# Reshaping a minibinder for Globin-1

The starting design is a 66-residue minibinder with two helices, and it has no reliable modelled position on its target, Globin-1 from the clam Anadara inaequivalvis. Every structure and binding outcome here is predicted rather than measured.

Target sequence: PSVYDAAAQLTADVKKDLRDSWKVIGSDKKGNGVALMTTLFADNQETIGYFKRLGDVSQGMANDKLRGHSITLMYALQNFIDQLDNPDDLVCVVEKFAVNHITRKISAAEFGKINGPIKKVLASKNFGDKYANAWAKLVAVVQAAL

Starting binder: MEAEEMIEELEKFEKESIQRKLDLYEEIDKNPNLSKKQKSQLKMDIIFAISDLMDAVQEIKEELSQ

A model of the two together, with the target as the first chain:
């Protein structure tokens, strides 16, 4: 499906769920960002190879580069949330984000591995499957651009 | 200067540069003179600049460690 077709699946209910959960998750970009990335690596050790520039990712919060990357990821997600009501602008920022991943040869399927970690971070803040499903729809917009 | 000291200075530069870029991101976000679209595009460009910086620093560190 096109990026626009995927963005169309972000219904009013999905957008509300994204915003409600982001209000909590996005309030601690450093902590939740590092949790997201370390969960990705713990559950999907094969993905570590895409992030050699980060050094020893097993050090978690103590690794300045992992912390920096995690914060930038969270700001990218913030940017997506801010554009939920303007599909053209959302697609624009999603496509810019996707270019960065294409140049690192991260496929749509590989990017989709973030859904499990997102679900775990959401669950750690008492956001259940309804919210994980909403985030999977936002991830699908990124996957459509890859 | 020894390679270890050069790497330490490079890492300090990297950390400070990332923080400065995040500070700029926040300033762009709250700037009333920029459209929502301009803010979105500039913020994403800053995020990529951080990623590129980290890549470049890693390459330099690898060369210094040979």
């Amino acid at each position: 499906p096109s990026v626009y077709d995927a963005a169309a699946q972000l219904t009013a209910d999905v957008k509300k769920d994204l915003r409600d959960s982001w209000k909590v998750i996005g309030s601690d970009k450093k902590g939740n960002g590092v949790a997201l990335m370390t969960t990705l690596f713990a559950d999907n050790q094969e993905t570590i190879g895409y992030f050699k520039r980060l050094g020893d990712v097993s050090q978690g919060m103590a690794n300045d580069k992992l912390r920096g990357h995690s914060i930038t990821l969270m700001y990218a997600l913030q940017n997506f949330i801010d554009q939920l009501d303007n599909p053209d602008d959302l697609v624009c920022v999603v496509e810019k984000f996707a270019v960065n991943h294409i140049t690192r040869k991260i496929s749509a399927a590989e990017f989709g591995k973030i859904n499990g970690p997102i679900k775990k971070v959401l669950a750690s803040k008492n956001f259940g499957d309804k919210y994980a499903n909403a985030w999977a729809k936002l991830v699908a917009v990124v996957q459509a651009a890859l | 200067m020894e390679a270890e000291e050069m790497i330490e200075e490079l890492e300090k530069f990297e950390k400070e540069s990332i923080q400065r870029k995040l500070d700029l991101y926040e300033e762009i976000d709250k700037n009333p003179n920029l459209s929502k679209k301009q803010k979105s595009q500039l913020k994403m460009d800053i995020i990529f600049a951080i990623s590129d910086l980290m890549d470049a620093v890693q390459e330099i560190k690898e060369e210094l460690s040979q």

Each variant is made from, and compared with, the best design so far, called the reference.

## 1. Positions 25, 48 and 58

The binder receives histidine in place of Tyr25, isoleucine in place of Phe48 and tyrosine in place of Gln58. None of the old residues has dependable contacts. In silico, the variant's affinity is as poor as the reference's. Its placement remains uncertain, so the starting design stays.

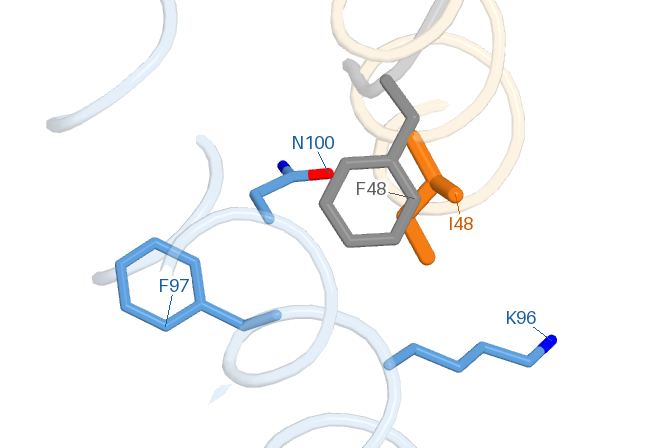
Isoleucine (orange) in place of binder Phe48 (gray), with target Lys96, Phe97 and Asn100 (blue). These views use one predicted model apiece and draw its polar contacts as dashes; the text counts only contacts that most of the models share.

## 2. Positions 15, 47 and 55

The binder is changed by histidine in place of Lys15, methionine in place of Ile47 and tyrosine in place of Asp55, all without established partners. What follows for predicted binding is no net effect. No trustworthy interface emerges, and the mutations are dropped.

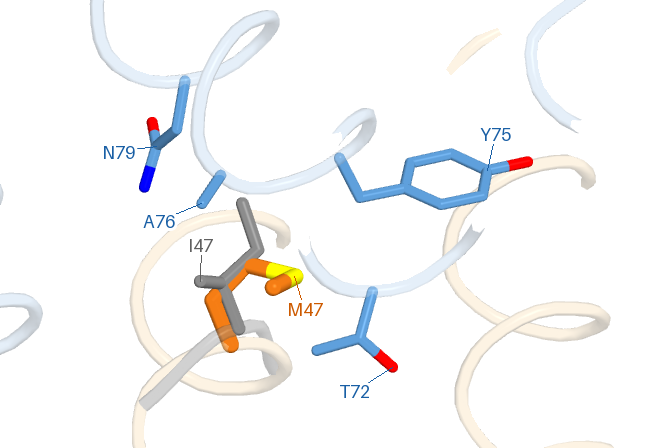
Methionine in place of Ile47, with the old binder overlaid on the new pose beside target Thr72, Tyr75 and Ala76.

## 3. Positions 36, 47 and 48

This variant has histidine in place of Lys36 and tyrosine in place of both Ile47 and Phe48, second-helix residues whose contacts are undefined. All told, it is predicted to bind no differently. The binder still finds no settled position, and the reference stands.

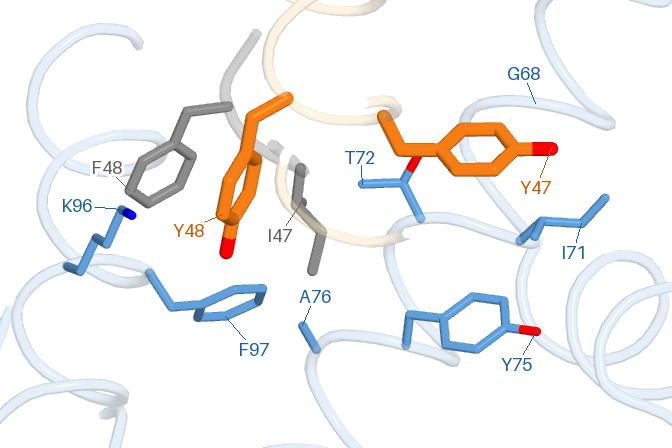
Tyrosines in place of Ile47 and Phe48, with target Thr72, Tyr75, Lys96 and Phe97.

## 4. Positions 40, 44 and 50

Next come asparagine in place of Ser40, glutamine in place of Met44 and serine in place of Ile50, again without known contacts. In this variant, the modelled interaction remains just as poor. The more polar helix docks no more convincingly and is set aside.

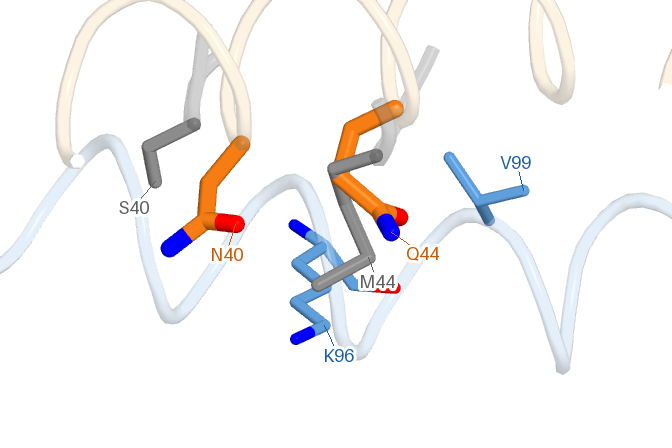
Glutamine in place of Met44 and asparagine in place of Ser40, with the old binder overlaid on the new pose beside target Lys96 and Val99.

## 5. Positions 40, 41 and 58

The binder takes alanine in place of Ser40, asparagine in place of Gln41 and tyrosine in place of Gln58, none previously with a clear partner. Computed affinity improves, making this the reference.

An interface now appears. Ala40 rests against target Gln83 and forms a backbone hydrogen bond to target Asn79. Asn41 hydrogen-bonds to target Lys96, while Tyr58 lies against target Lys52 and Arg53. Small, helix-favoring alanine may allow a close approach, though this variant cannot apportion the credit.

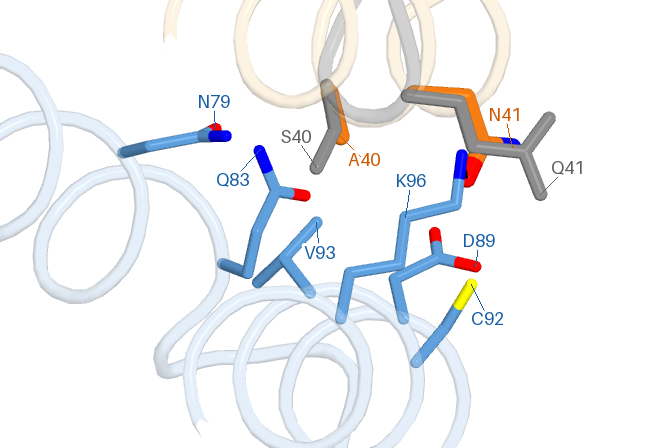
Alanine in place of Ser40 and asparagine in place of Gln41, with target Asn79, Gln83 and Lys96.

## 6. Positions 15, 43 and 48

The binder is changed by alanine in place of Lys15, arginine in place of Lys43 and valine in place of Phe48. Lys15 grazes target Asp64, Lys43 meets target Asn79 and salt-bridges target Asp82, and Phe48 leans on target Lys96 and Asn100. What follows is a slight predicted enhancement, and all three carry forward.

Ala15 has no lasting contact, while Arg43 keeps the bridge and hydrogen-bonds to target Asn79. Val48 only brushes the ring's former partners. Binder Met44 gains packing with target Phe97, although binder Ser51 loses its hydrogen bond to target Asn100. The small gain could conceal opposing effects.

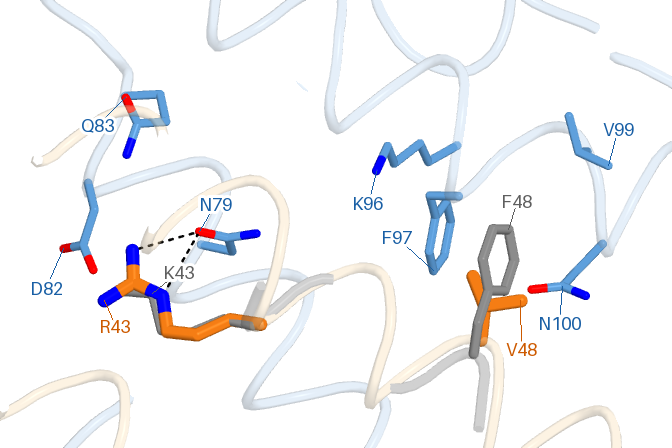
Arginine in place of Lys43 and valine in place of Phe48, with target Asn79, Asp82, Lys96 and Asn100.

## 7. Positions 15 and 43

Lysine returns in place of both Ala15, which has no steady partner, and Arg43, which engages target Asn79 and Asp82. All told, the variant is predicted to bind far more strongly and becomes the reference.

Lys15 salt-bridges target Asp64 despite the nearby positive charge of target Arg67, and Lys43 resumes its earlier contacts. Only Val48 distinguishes this design from variant 5, so valine is favored over phenylalanine there, perhaps because less bulk lets the helix settle.

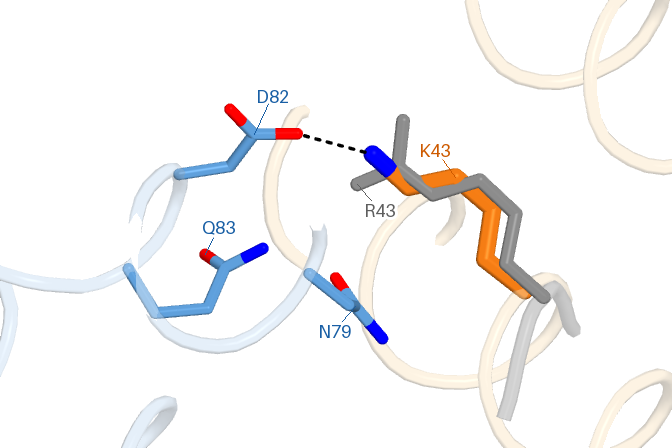
Lysine in place of Arg43, with target Asn79, Asp82 and Gln83.

## 8. Position 36

The sole mutation is asparagine in place of Lys36, which hydrogen-bonds to the backbone of target Asp82. In this variant, the predicted interaction is strengthened, and the mutation is kept. Asn36 merely skims target Gln83, so the contacts do not explain the gain.

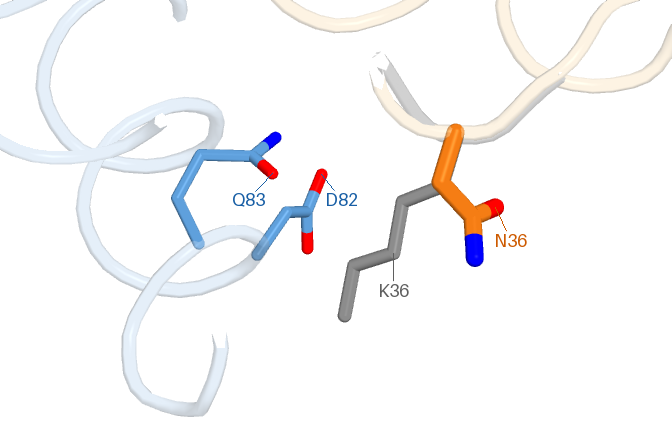
Asparagine in place of Lys36, with target Asp82 and Gln83.

## 9. Position 58

Glutamine returns in place of Tyr58, whose ring lies against target Lys52 and Arg53. In silico, affinity is about on par with the reference, which is retained.

Gln58 still touches target Arg53. Binder Asn36 gains hydrogen bonds to target Gln83 and Asp89, while binder Lys15 loses packing with target Asp64. The ring seems dispensable, pointing to Ala40, Asn41 or both as the likelier source of variant 5's gain.

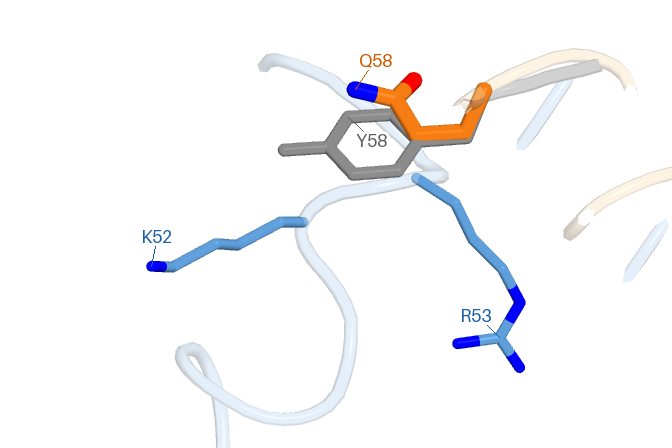
Glutamine in place of Tyr58, with target Lys52 and Arg53.

## 10. Positions 37 and 48

The binder is changed by histidine in place of Lys37, which salt-bridges target Asp89, and isoleucine in place of Val48, which brushes target Lys96 and Asn100. Predicted binding shows little net effect, and neither is adopted.

His37 sits against target Asp89 with a hydrogen bond, and Ile48 presses on target Lys96. The hydrogen bond may compensate for the bridge, and position 48 apparently has room for another carbon.

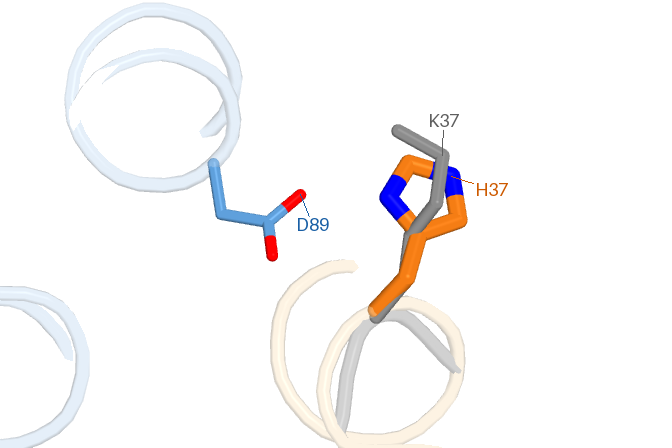
Histidine in place of Lys37, with target Asp89.

## 11. Positions 14, 26 and 47

This variant carries tyrosine in place of Glu14, methionine in place of Glu26 and tryptophan in place of Ile47. Glu14 grazes target Lys65, Glu26 hydrogen-bonds to target Tyr75, and Ile47 nestles among target Thr72, Tyr75 and Ala76. All told, it is predicted to bind far more weakly and is discarded.

The binder can no longer be placed reliably. Tryptophan is plausibly too large for isoleucine's niche, although losing Glu26's hydrogen bond or Glu14's charge could also matter.

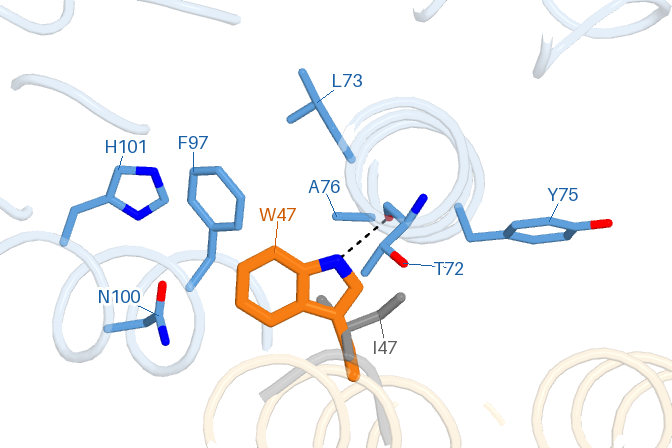
Tryptophan in place of Ile47, with target Thr72, Tyr75, Ala76 and Phe97.

## 12. Positions 30, 47 and 58

Here the binder has glutamate in place of Lys30, valine in place of Ile47 and phenylalanine in place of Tyr58. Lys30 lacks a steady partner, Ile47 meets target Thr72, Tyr75 and Ala76, and Tyr58 meets target Lys52 and Arg53. The modelled interaction is roughly preserved, leaving the reference unchanged.

Glu30 also stays unengaged, while Val47 and Phe58 keep their predecessors' partners. A smaller branched side chain seems sufficient at 47, and the hydroxyl at 58 appears optional.

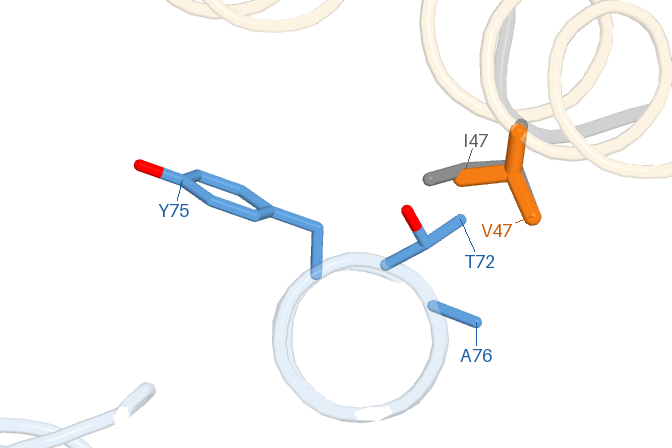
Valine in place of Ile47, with target Thr72, Tyr75 and Ala76.

## 13. Positions 40, 45 and 47

The mutations are histidine in place of Ala40, glutamate in place of Asp45 and leucine in place of Ile47. Ala40 adjoins target Asn79 and Gln83, Asp45 salt-bridges target Lys96, and Ile47 fills its niche by target Tyr75. In silico, affinity declines sharply, so the reference stays.

His40 hydrogen-bonds to alanine's partners and presses on target Asp82, while Glu45 and Leu47 retain the old contacts. Farther away, binder Glu11 loses its salt bridge and packing with target Lys65. Extra bulk at 40 may shift the whole binder, though the other mutations could contribute.

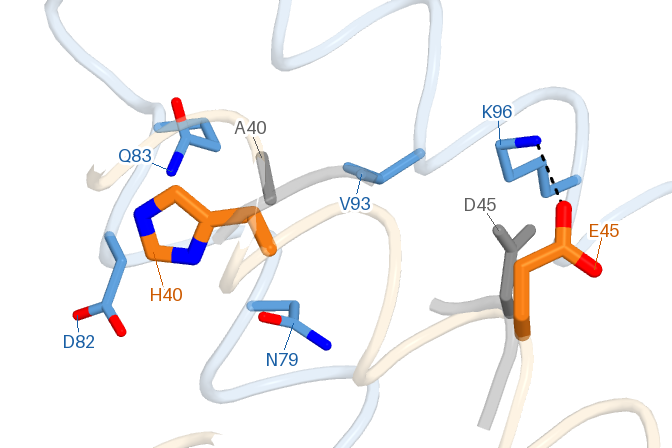
Histidine in place of Ala40 and glutamate in place of Asp45, with target Asn79, Asp82, Gln83 and Lys96.

## 14. Positions 37, 43 and 51

The binder is changed by serine in place of Lys37, arginine in place of Lys43 and aspartate in place of Ser51. The lysines salt-bridge target Asp89 and Asp82 respectively, and Ser51 hydrogen-bonds to target Arg104. What follows is a large predicted impairment, and the variant is dropped.

Ser37 hydrogen-bonds to target Asp89, Arg43 keeps its bridge and reaches target Tyr75, and Asp51 engages target Arg53 and Asn100. The first helix gains contacts with target Lys65, Gly68 and Thr72, but binder Glu11 loses its bridge. This suggests a less favorable seating despite the new contacts.

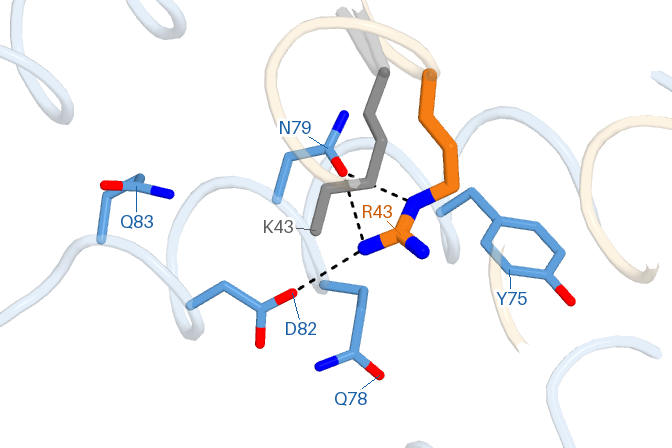
Arginine in place of Lys43, with target Tyr75, Asn79 and Asp82.

## 15. Positions 25, 29 and 40

This variant has valine in place of Tyr25, arginine in place of Asp29 and glutamate in place of Ala40. Tyr25 lies on target Tyr75 and hydrogen-bonds to its backbone, Asp29 sits near the like-charged target Asp82, and Ala40 adjoins target Asn79 and Gln83. All told, it is expected to bind far more weakly and is not kept.

No dependable docking remains. Enlarging position 40 is again a suspect, this time adding negative charge near target Asp82, but so is removing Tyr25's ring.

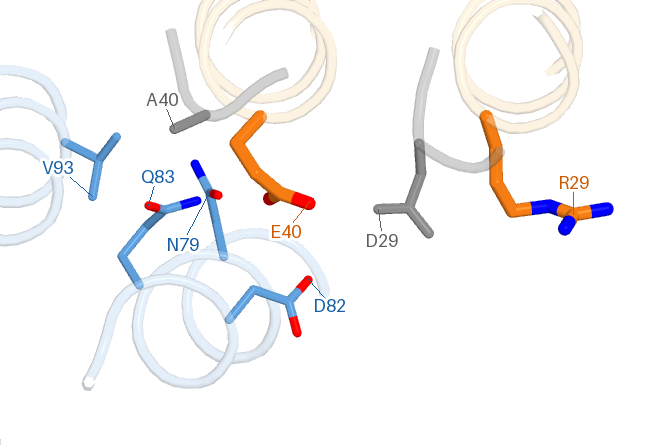
Glutamate in place of Ala40 and arginine in place of Asp29, with target Asn79, Asp82 and Gln83.

## 16. Positions 44, 45 and 51

The binder receives leucine in place of both Met44 and Ser51, and glutamine in place of Asp45. Met44 reaches among target Ala76, Asn79, Phe80, Val93 and Lys96. Asp45 salt-bridges that lysine, and Ser51 hydrogen-bonds to target Arg104. In this variant, the predicted interaction is weakened, and the reference holds.

Leu44 touches target Val93, Lys96 and Phe97 but misses the helix bearing target Ala76. Gln45 has no lasting partner, and Leu51 rests on target Asn100. Shorter reach at 44 and lost polar bonds are both plausible causes.

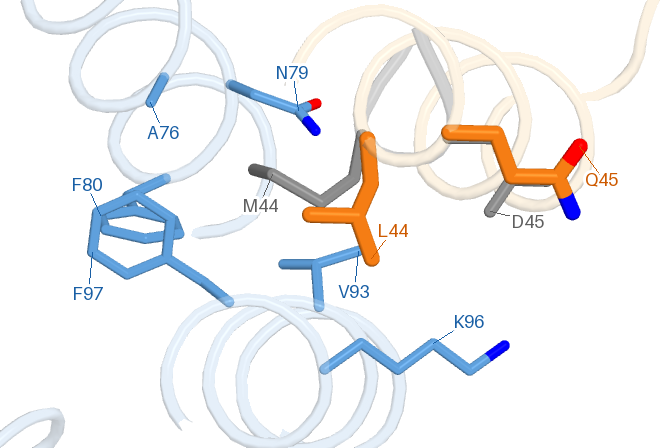
Leucine in place of Met44 and glutamine in place of Asp45, with target Ala76, Phe80, Val93 and Lys96.

## 17. Positions 11, 37 and 61

The mutations are aspartate in place of Glu11, histidine in place of Lys37 and glutamate in place of Lys61. Glu11 salt-bridges target Lys65, Lys61 sits near that same positive charge, and Lys37 pairs with target Asp89. In silico, affinity improves, and the variant becomes the reference.

Asp11 and Glu61 both salt-bridge target Lys65, while His37 hydrogen-bonds to target Asp89. Turning repulsion into attraction at 61 is the likeliest explanation, particularly as variant 10 carried His37 without a gain, but the mutation is not tested alone.

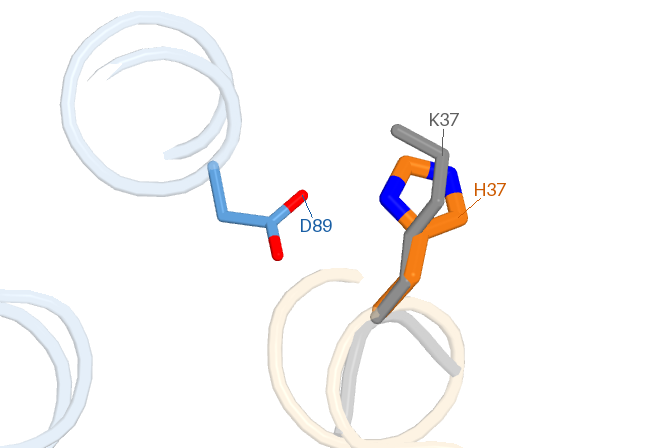
Histidine in place of Lys37, with target Asp89.

## 18. Positions 29, 43 and 55

The binder is changed by asparagine in place of Asp29, threonine in place of Lys43 and glutamine in place of Asp55. Asp29 lies near target Asp82, Lys43 salt-bridges that aspartate, and Asp55 pairs with target Arg53 and Arg104. What follows for predicted binding is essentially no net effect, so the reference remains.

Asn29 and Gln55 only graze the former neighbors, and Thr43 hydrogen-bonds to target Asn79. Binder Asp52 takes over binder Ser51's hydrogen bond to target Asn100. Relieved repulsion may offset the lost bridges.

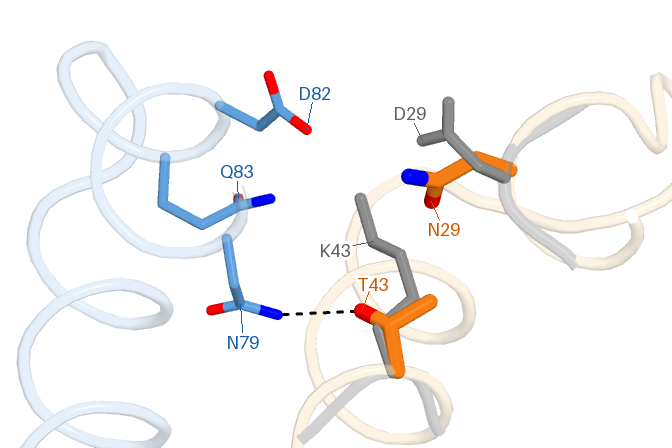
Threonine in place of Lys43 and asparagine in place of Asp29, with target Asn79, Asp82 and Gln83.

## What this target wants from a binder

Variant 17 is the best design overall, with a confidently modelled interface and far better predicted binding than the start.

Final binder: MEAEEMIEELDKFEKESIQRKLDLYEEIDKNPNLSNHQKANLKMDIIVAISDLMDAVYEIEEELSQ

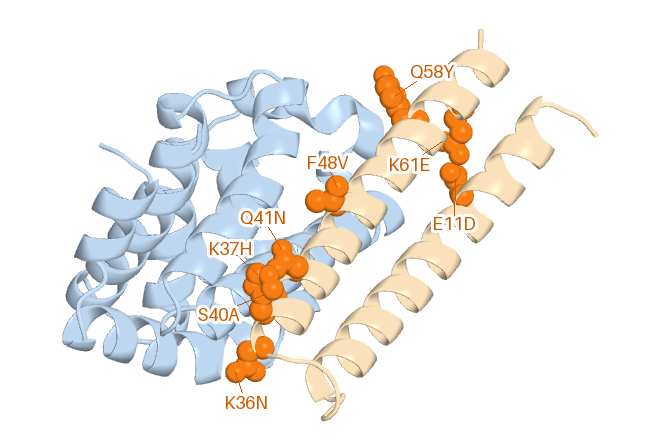
The final complex, with the target pale blue, the binder pale orange and side chains that differ from the start as orange spheres.

The predictions favor a closely fitted second helix. On the binder, that means small alanine at 40 facing target Asn79 and Gln83, flexible methionine at 44 reaching toward target Phe80 and Val93, and isoleucine or valine at both 47 and 48. From the first helix, Leu22, Tyr25 and Glu26 surround target Tyr75.

Around this center, they favor complementary polar groups: acidic residues at 11, 14 and 61 for target Lys65, Asn41 and Asp45 for target Lys96, and lysines at 15 and 43 for target Asp64 and Asp82. Binder Ser51 and Asp55 serve the patch around target Arg104. Asparagine is preferred to lysine at 36, whereas 37 accepts lysine or histidine and 58 is permissive.

The predictions disfavor phenylalanine at 48. Less certainly, since these mutations came in groups, they argue against bulk at 40, tryptophan at 47, arginine at 43, positive charge at 61, and giving up binder Tyr25, Glu26, Met44, Asp45 or Ser51.